# A minibinder for a bacterial biotin/lipoyl-binding protein

The surface covered by the binder consisted of a loop near the target's N-terminus, a strand running through the middle of its sequence, and neighbouring loop residues. It offered hydrophobic side chains flanked by lysines and glutamates.

Target sequence: MHDIKIPKMGQSTVEVDLAKWLVKAGDRVEKGTVLAEVESEKVTLEIESDVAGVVDALLVGENEATEVGVVICRIQPD

Starting binder, a helical protein of 75 residues: SNHGVNFADPEDRRRFESYSSQSAVLIRILELKVRGSAAARAELEEYKQMQRDADSPQEAMFASTELMALLKEVN

Folding the sequences together gives this model.
């Protein structure tokens, strides 16, 4: 099981909102597939899968605040 | 350029270098455009650090995205 975490960002950025999921549990994804959009105070950033596999679970809801380093998604890797 | 980060996947290295090159161009432009604003210069320094700290293509992309947003703000 492979964890997708909020990647590190600017040193002053601690909290981001999960704005939109672009995938759902059971979807097949590739490395580089955009999984979600997160919003910092100034920009929308895209969270990508770093593995090929199948989405196992989404752990953070849309419009929910989350933090850098939190696991937001799990992928069953190929 | 690869600043000591090693990628097993050559495509990750290419993406990282591409975003890092984009950021380098944006930084040079912004250094000229923000000379008159202490707040904008401080913001630029944060994004320069973000670019230096990037360890993945996605983190390099985040730095480029912030730099582009700053350029739009100061135009």
């Amino acid at each position: 099981m492979h964890d997708i975490k909020i990647p590190k960002m600017g040193q002053s950025t601690v909290e981001v909102d999960l704005a939109k999921w672009l995938v759902k549990a059971g979807d097949r994804v590739e490395k580089g597939t955009v999984l979600a959009e997160v919003e910092s105070e100034k920009v929308t950033l895209e969270i990508e899968s770093d593995v090929a596999g199948v989405v196992d679970a989404l752990l953070v809801g849309e419009n929910e605040a989350t933090e850098v380093g939190v696991v937001i998604c799990r992928i069953q890797p190929d | 350029s690869n600043h000591g980060v090693n990628f097993a996947d050559p495509e990750d290295r290419r993406r990282f270098e591409s975003y890092s090159s984009q950021s380098a161009v944006l930084i040079r432009i912004l250094e000229l455009k923000v000379r008159g604003s202490a707040a904008a210069r401080a913001e630029l320094e944060e994004y320069k650090q973000m670019q230096r700290d990037a360890d993945s293509p996605q983190e390099a992309m985040f730095a480029s995205t912030e730099l582009m947003a700053l350029l739009k703000e100061v135009n």

All structures and binding outcomes here were computed rather than measured. Each variant was compared with its parent, the best design up to that point.

Initially, the binder's first helix and preceding loop formed salt bridges with target Lys31 and Glu48. Its second helix met the target's N-terminal loop and Lys42, while its third lay across Pro7, Lys8, Met9, Val43 and the strand.

## R35A

R35A had a positive predicted effect and became the parent. Neither arginine nor alanine at this first-helix position held a steady target contact. Binder Glu46 gained contact with target Gly10, but the contacts offered no clear explanation for the improvement.

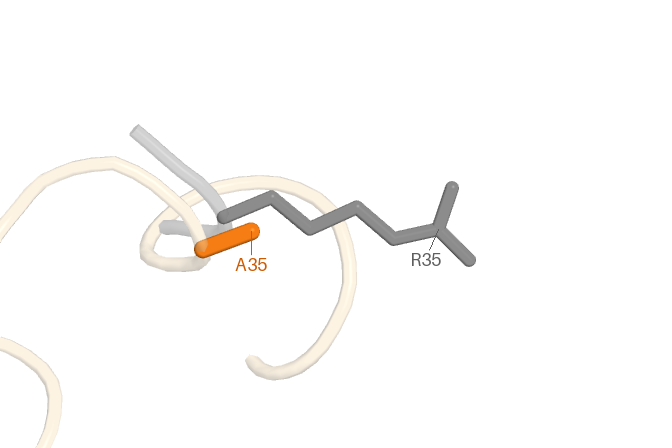
R35A, with no target residue near enough to draw; close-ups show the old side chain in gray, the new in orange and target residues in blue. Only one of the repeated predictions is pictured each time, with dashes for its possible hydrogen bonds; the description keeps to bonds found in a majority of the models.

## E46L

Predicted affinity was far lower with E46L, which was discarded. Binder Glu46, in the second helix, had touched target Gly10 and hydrogen-bonded to Ser12 and the Gln11 backbone. Leucine cannot make those side-chain bonds, which may have mattered in this parent, but no reliable bound arrangement emerged to inspect.

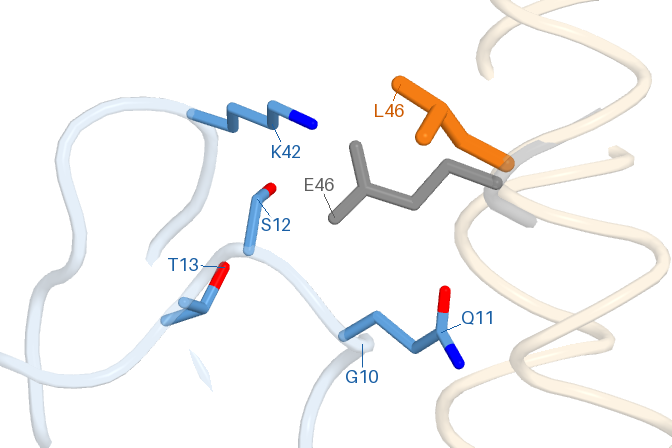
E46L beside target Gly10, Gln11, Ser12, Thr13 and Lys42.

## D53N

D53N left predicted affinity essentially unchanged and was not kept. Both residues, late in the second helix, hydrogen-bonded to target Lys8 through their backbone, which probably made the side-chain charge dispensable.

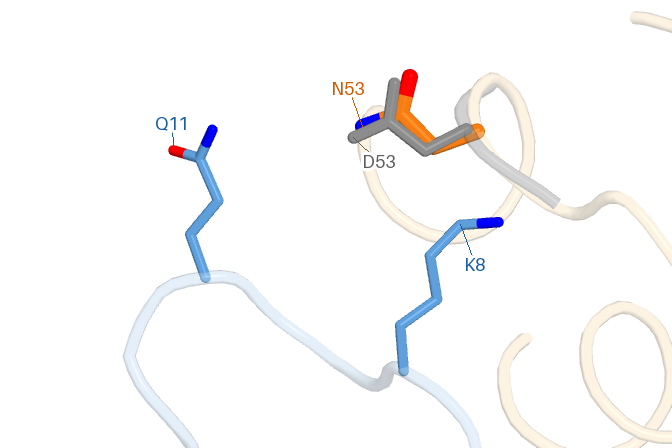
D53N beside target Lys8 and Gln11.

## E66Y

The predicted effect of E66Y was positive, and it joined R35A in the parent. In the third helix, glutamate had rested against target Val43. Tyrosine kept that contact, reached Lys42 and hydrogen-bonded to Ser40, although binder Glu46 lost its Gly10 contact and Gln11 backbone bond. A ring with a polar tip plausibly suited this partly hydrophobic patch better than a carboxylate.

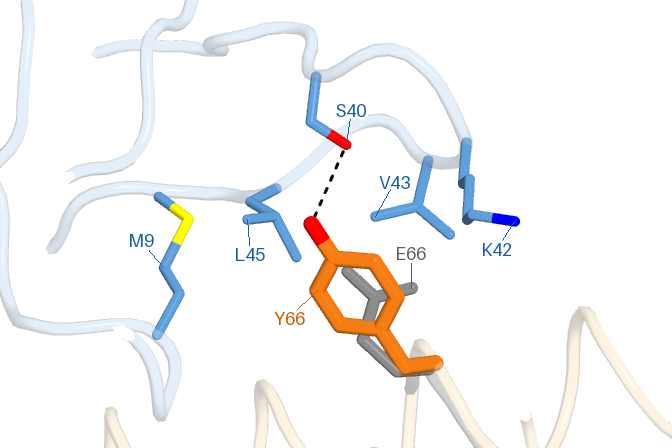
E66Y among target Met9, Ser40, Lys42, Val43 and Leu45.

## E43R

E43R had a strongly negative predicted effect and was dropped. Binder Glu43, in the second helix, had formed a salt bridge with target Lys42. The variant could not be placed with confidence, probably because the charge reversal turned attraction into repulsion.

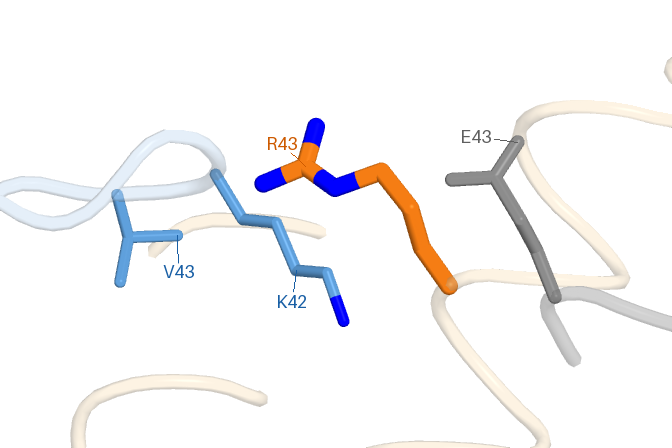
E43R near target Lys42 and Val43.

## Q58H/Y66F

With Q58H/Y66F, predicted affinity was lower, so the parent stayed. Like Gln58 in the third helix, histidine touched target Pro7, Ile47 and Glu48 and bonded to the Glu48 backbone; it added a bond to the target's Glu46 backbone. Phe66 gained target Met9 and Leu45 but lost the Ser40 hydrogen bond. Either the missing hydroxyl or the histidine ring could have been responsible.

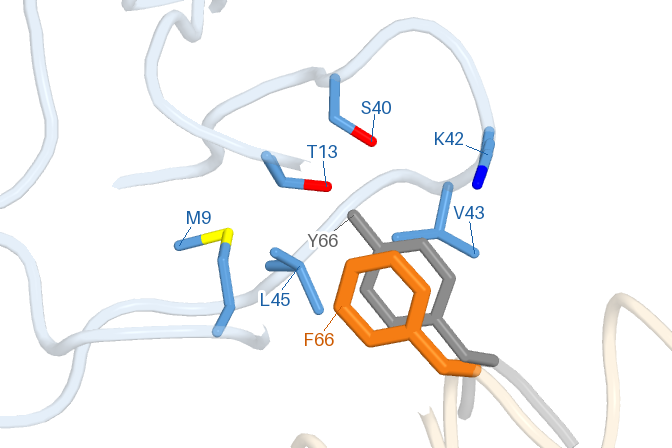
Y66F among target Met9, Thr13, Ser40, Lys42, Val43 and Leu45.

## E46Q/Q58D

The pair E46Q/Q58D gave much lower predicted affinity and was rejected. Binder Glu46 only grazed target Gln11 in this parent, and glutamine made no steady contact. Asp58 kept target Pro7, lost Ile47 and the backbone bond, and placed a negative charge beside Glu48. That repulsion may have outweighed contacts gained elsewhere, though neither mutation was tested alone.

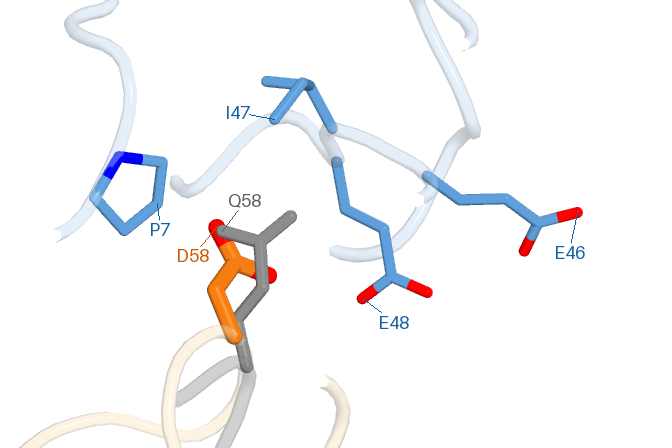
Q58D beside target Pro7, Glu46, Ile47 and Glu48.

## Q58F

Q58F was also set aside, with a strongly negative predicted effect. Phenylalanine touched only target Glu48, giving up glutamine's backbone bond and its contacts with Pro7 and Ile47. The bulky ring may have fitted poorly against the strand.

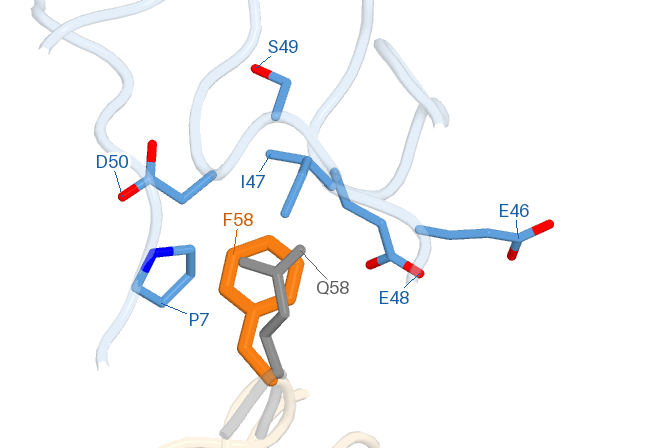
Q58F with target Pro7 and the stretch from Glu46 to Asp50.

## E46R/F62L

Predicted affinity fell steeply for E46R/F62L, and the parent was retained. Arg46 made no steady contact where glutamate had brushed target Gln11. In the third helix, Phe62 had spanned target Pro7, Met9 and Leu45, whereas leucine missed Met9. Poorer hydrophobic coverage was a plausible cause, but the charge reversal could have contributed.

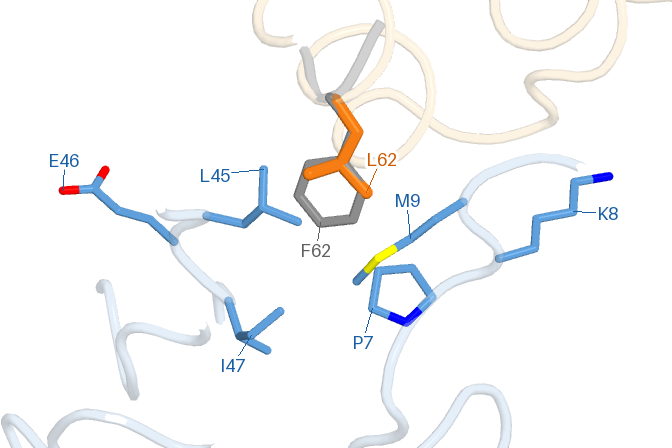
F62L facing target Pro7, Lys8, Met9, Leu45, Glu46 and Ile47.

## Q58V

For Q58V the predicted effect was neutral, and glutamine stayed. Valine touched only target Glu48, just as phenylalanine had. Losing glutamine's other contacts therefore did not explain the Q58F result; bulk seemed the likelier problem.

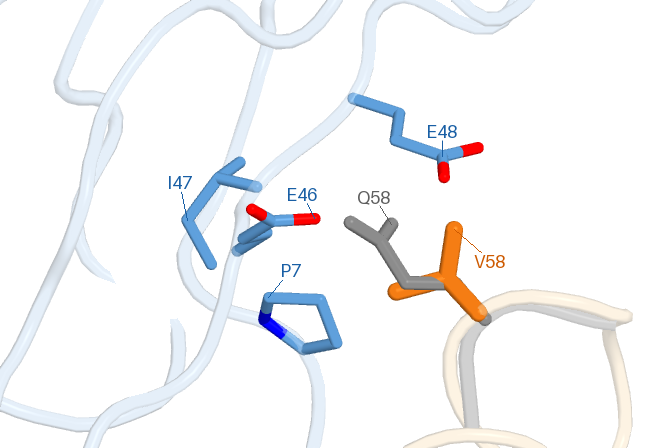
Q58V beside target Pro7, Glu46, Ile47 and Glu48.

## D12E/R15F

D12E/R15F had a negative predicted effect and was not adopted. In the first helix, Glu12 preserved aspartate's salt bridge with target Lys31. Phe15 gave up arginine's bridge to target Glu48 and found no steady partner, making it the likelier, though unproven, cause.

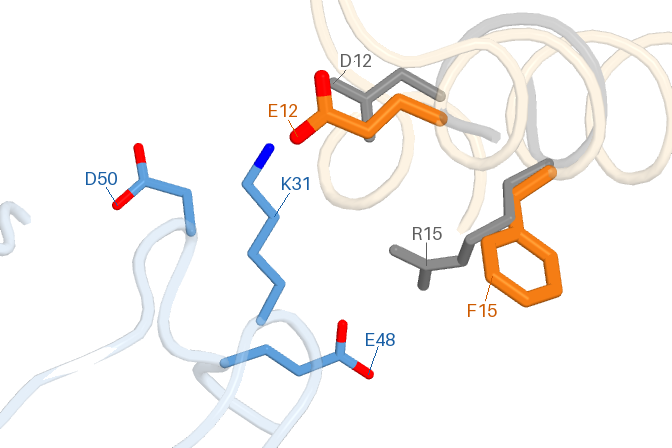
D12E/R15F near target Lys31, Glu48 and Asp50.

## E43Y/D55L

Far lower predicted affinity ruled out E43Y/D55L. Binder Glu43 had paired with target Lys42, and Asp55, in the loop before the third helix, with target Lys8. No dependable complex was predicted. Removing these acidic partners probably hurt, but their contributions could not be separated.

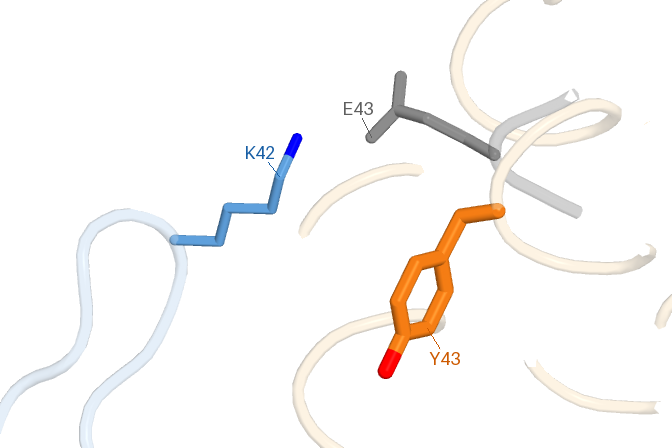
E43Y near target Lys42, with the variant superimposed on the earlier design's pose.

## M61Y

M61Y made no appreciable difference to predicted affinity and was left out. Methionine, in the third helix, had only skimmed target Glu46 and Glu48. Tyrosine lay against target Leu45 and Glu46 and bonded to the latter's backbone, while binder Phe62 gained target Ile47. Why these additions brought no benefit was unclear.

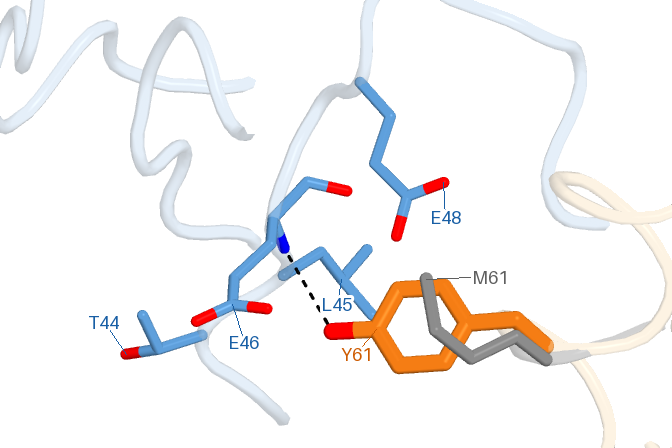
M61Y alongside target Thr44, Leu45, Glu46 and Glu48.

## M50F

The predicted effect of M50F was strongly negative, so methionine remained. From the second helix it had covered target Met9 and Gly10, and phenylalanine added Lys8. However, binder Gln58 lost target Pro7, and binder Tyr66 traded target Ser40 and Lys42 for Met9. The rigid ring appeared to disturb the surrounding fit.

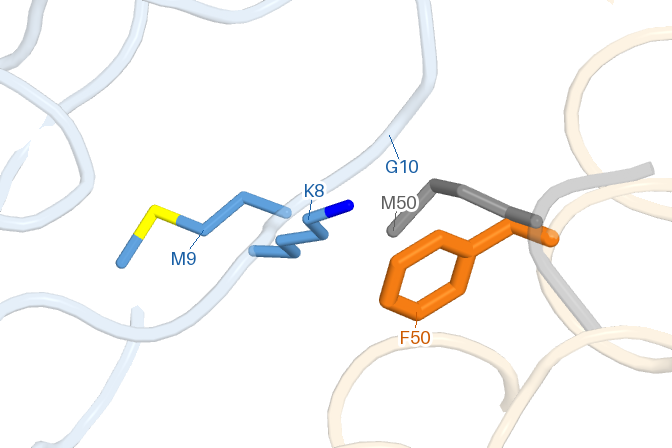
M50F against target Lys8, Met9 and Gly10.

## E46M

Predicted affinity held about level with E46M, which was not retained. Methionine made no steady contact, but glutamate had only brushed target Gln11 here. Binder position 46 thus did not strictly require an acid. The contrast with E46L could have reflected side-chain shape or the different parent, which now carried Tyr66.

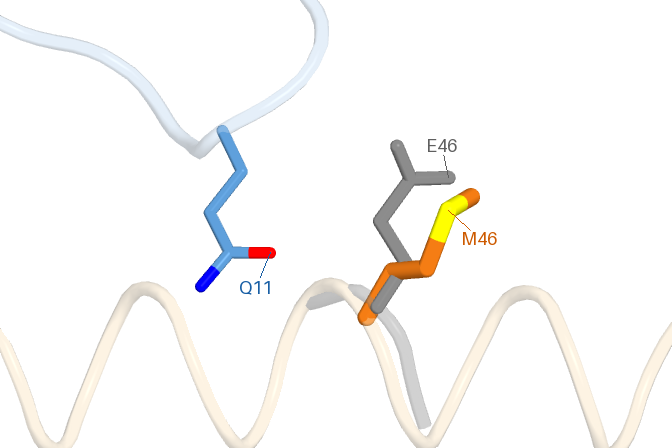
E46M near target Gln11.

## S64L/T65V

S64L/T65V gave higher predicted affinity and became the parent. Neither serine nor leucine at position 64 steadily touched the target. Val65, like threonine, sat against target Val43 and Leu45, but offered them a methyl in place of a hydroxyl. Better hydrophobic matching or stabilization of the third helix by leucine could have helped; neither mutation was isolated.

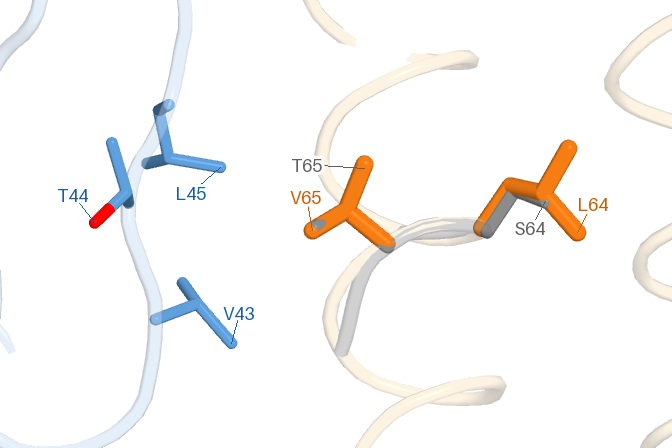
S64L/T65V near target Val43, Thr44 and Leu45.

## M50F with S64L/T65V in the parent

On this parent, M50F had a negative predicted effect and was rejected. Phenylalanine again added target Lys8 to methionine's contacts with Met9 and Gly10. Binder Tyr66 turned to target Met9, losing its hydrogen bonds to Thr13 and Ser40. The recurring shift supported the inference that a ring at position 50 disrupted its neighbours.

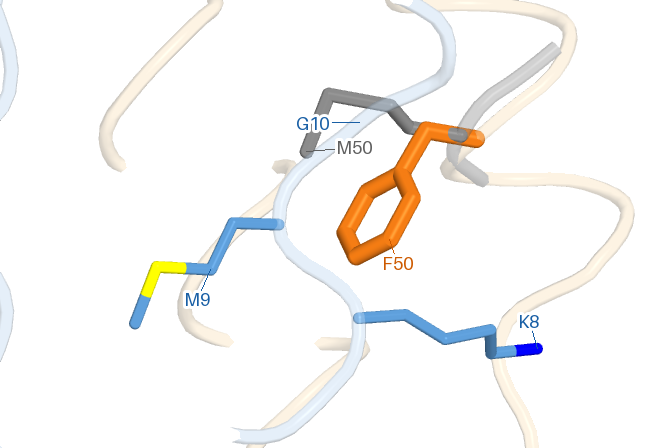
M50F in the S64L/T65V background, against target Lys8, Met9 and Gly10.

## F62N

Predicted affinity was lower with F62N, and phenylalanine was kept. Asparagine retained target Leu45 but lost Pro7 and Met9. Binder Tyr66 also lost its bond to target Thr13, while binder Gln58 gained one to the target's Glu46 backbone. A small polar side chain probably left this hydrophobic patch poorly covered.

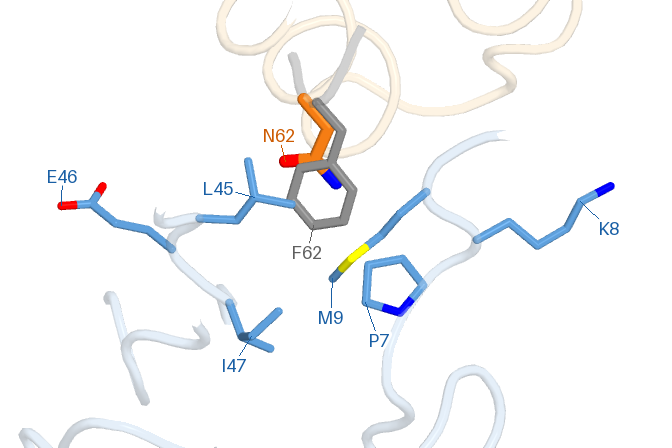
F62N facing target Pro7, Lys8, Met9, Leu45, Glu46 and Ile47.

## The best design and what the target wants

The best design carried R35A/S64L/T65V/E66Y, with a confidently modelled interface and much higher predicted affinity than the start.

Final sequence: SNHGVNFADPEDRRRFESYSSQSAVLIRILELKVAGSAAARAELEEYKQMQRDADSPQEAMFALVYLMALLKEVN

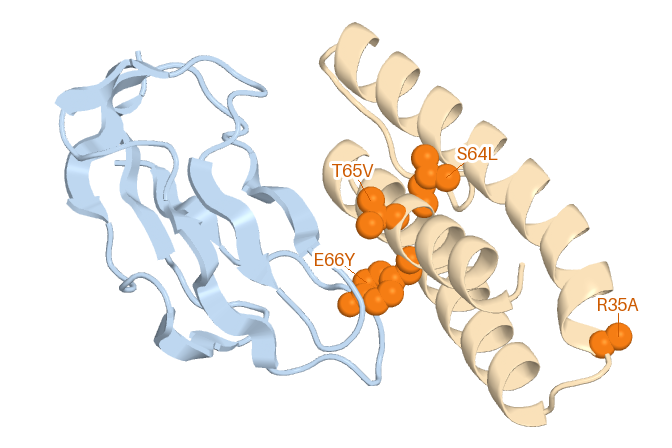
The final complex, with the target in pale blue, the binder in pale orange and the side chains that differ from the start as orange spheres.

The predictions favored a hydrophobic centre: flexible binder Met50 over target Met9 and Gly10, aromatic Phe62 across Pro7, Met9 and Leu45, and Val65, introduced with Leu64, against Val43 and Leu45. At the edge, they favored binder Tyr66, whose ring met target Lys42 and Val43 and which hydrogen-bonded to Thr13 and Ser40.

Around this centre, the preferred design matched charges, most clearly binder Glu43 with target Lys42. Binder Asp55 and Glu59 faced target Lys8, Asp9 and Asp12 faced Lys31, and Arg15 faced Glu48, though these pairs were not tested singly. Position 58 accepted glutamine or valine. Binder Glu46 bonded to target Ser12 in the final model, although methionine had been tolerated there.

The predictions argued against phenylalanine at binder positions 50 and 58, leucine at 46, a small polar residue at 62, and like charges facing target Lys42 or, less certainly, Glu48. Extra contacts alone did not ensure higher predicted affinity.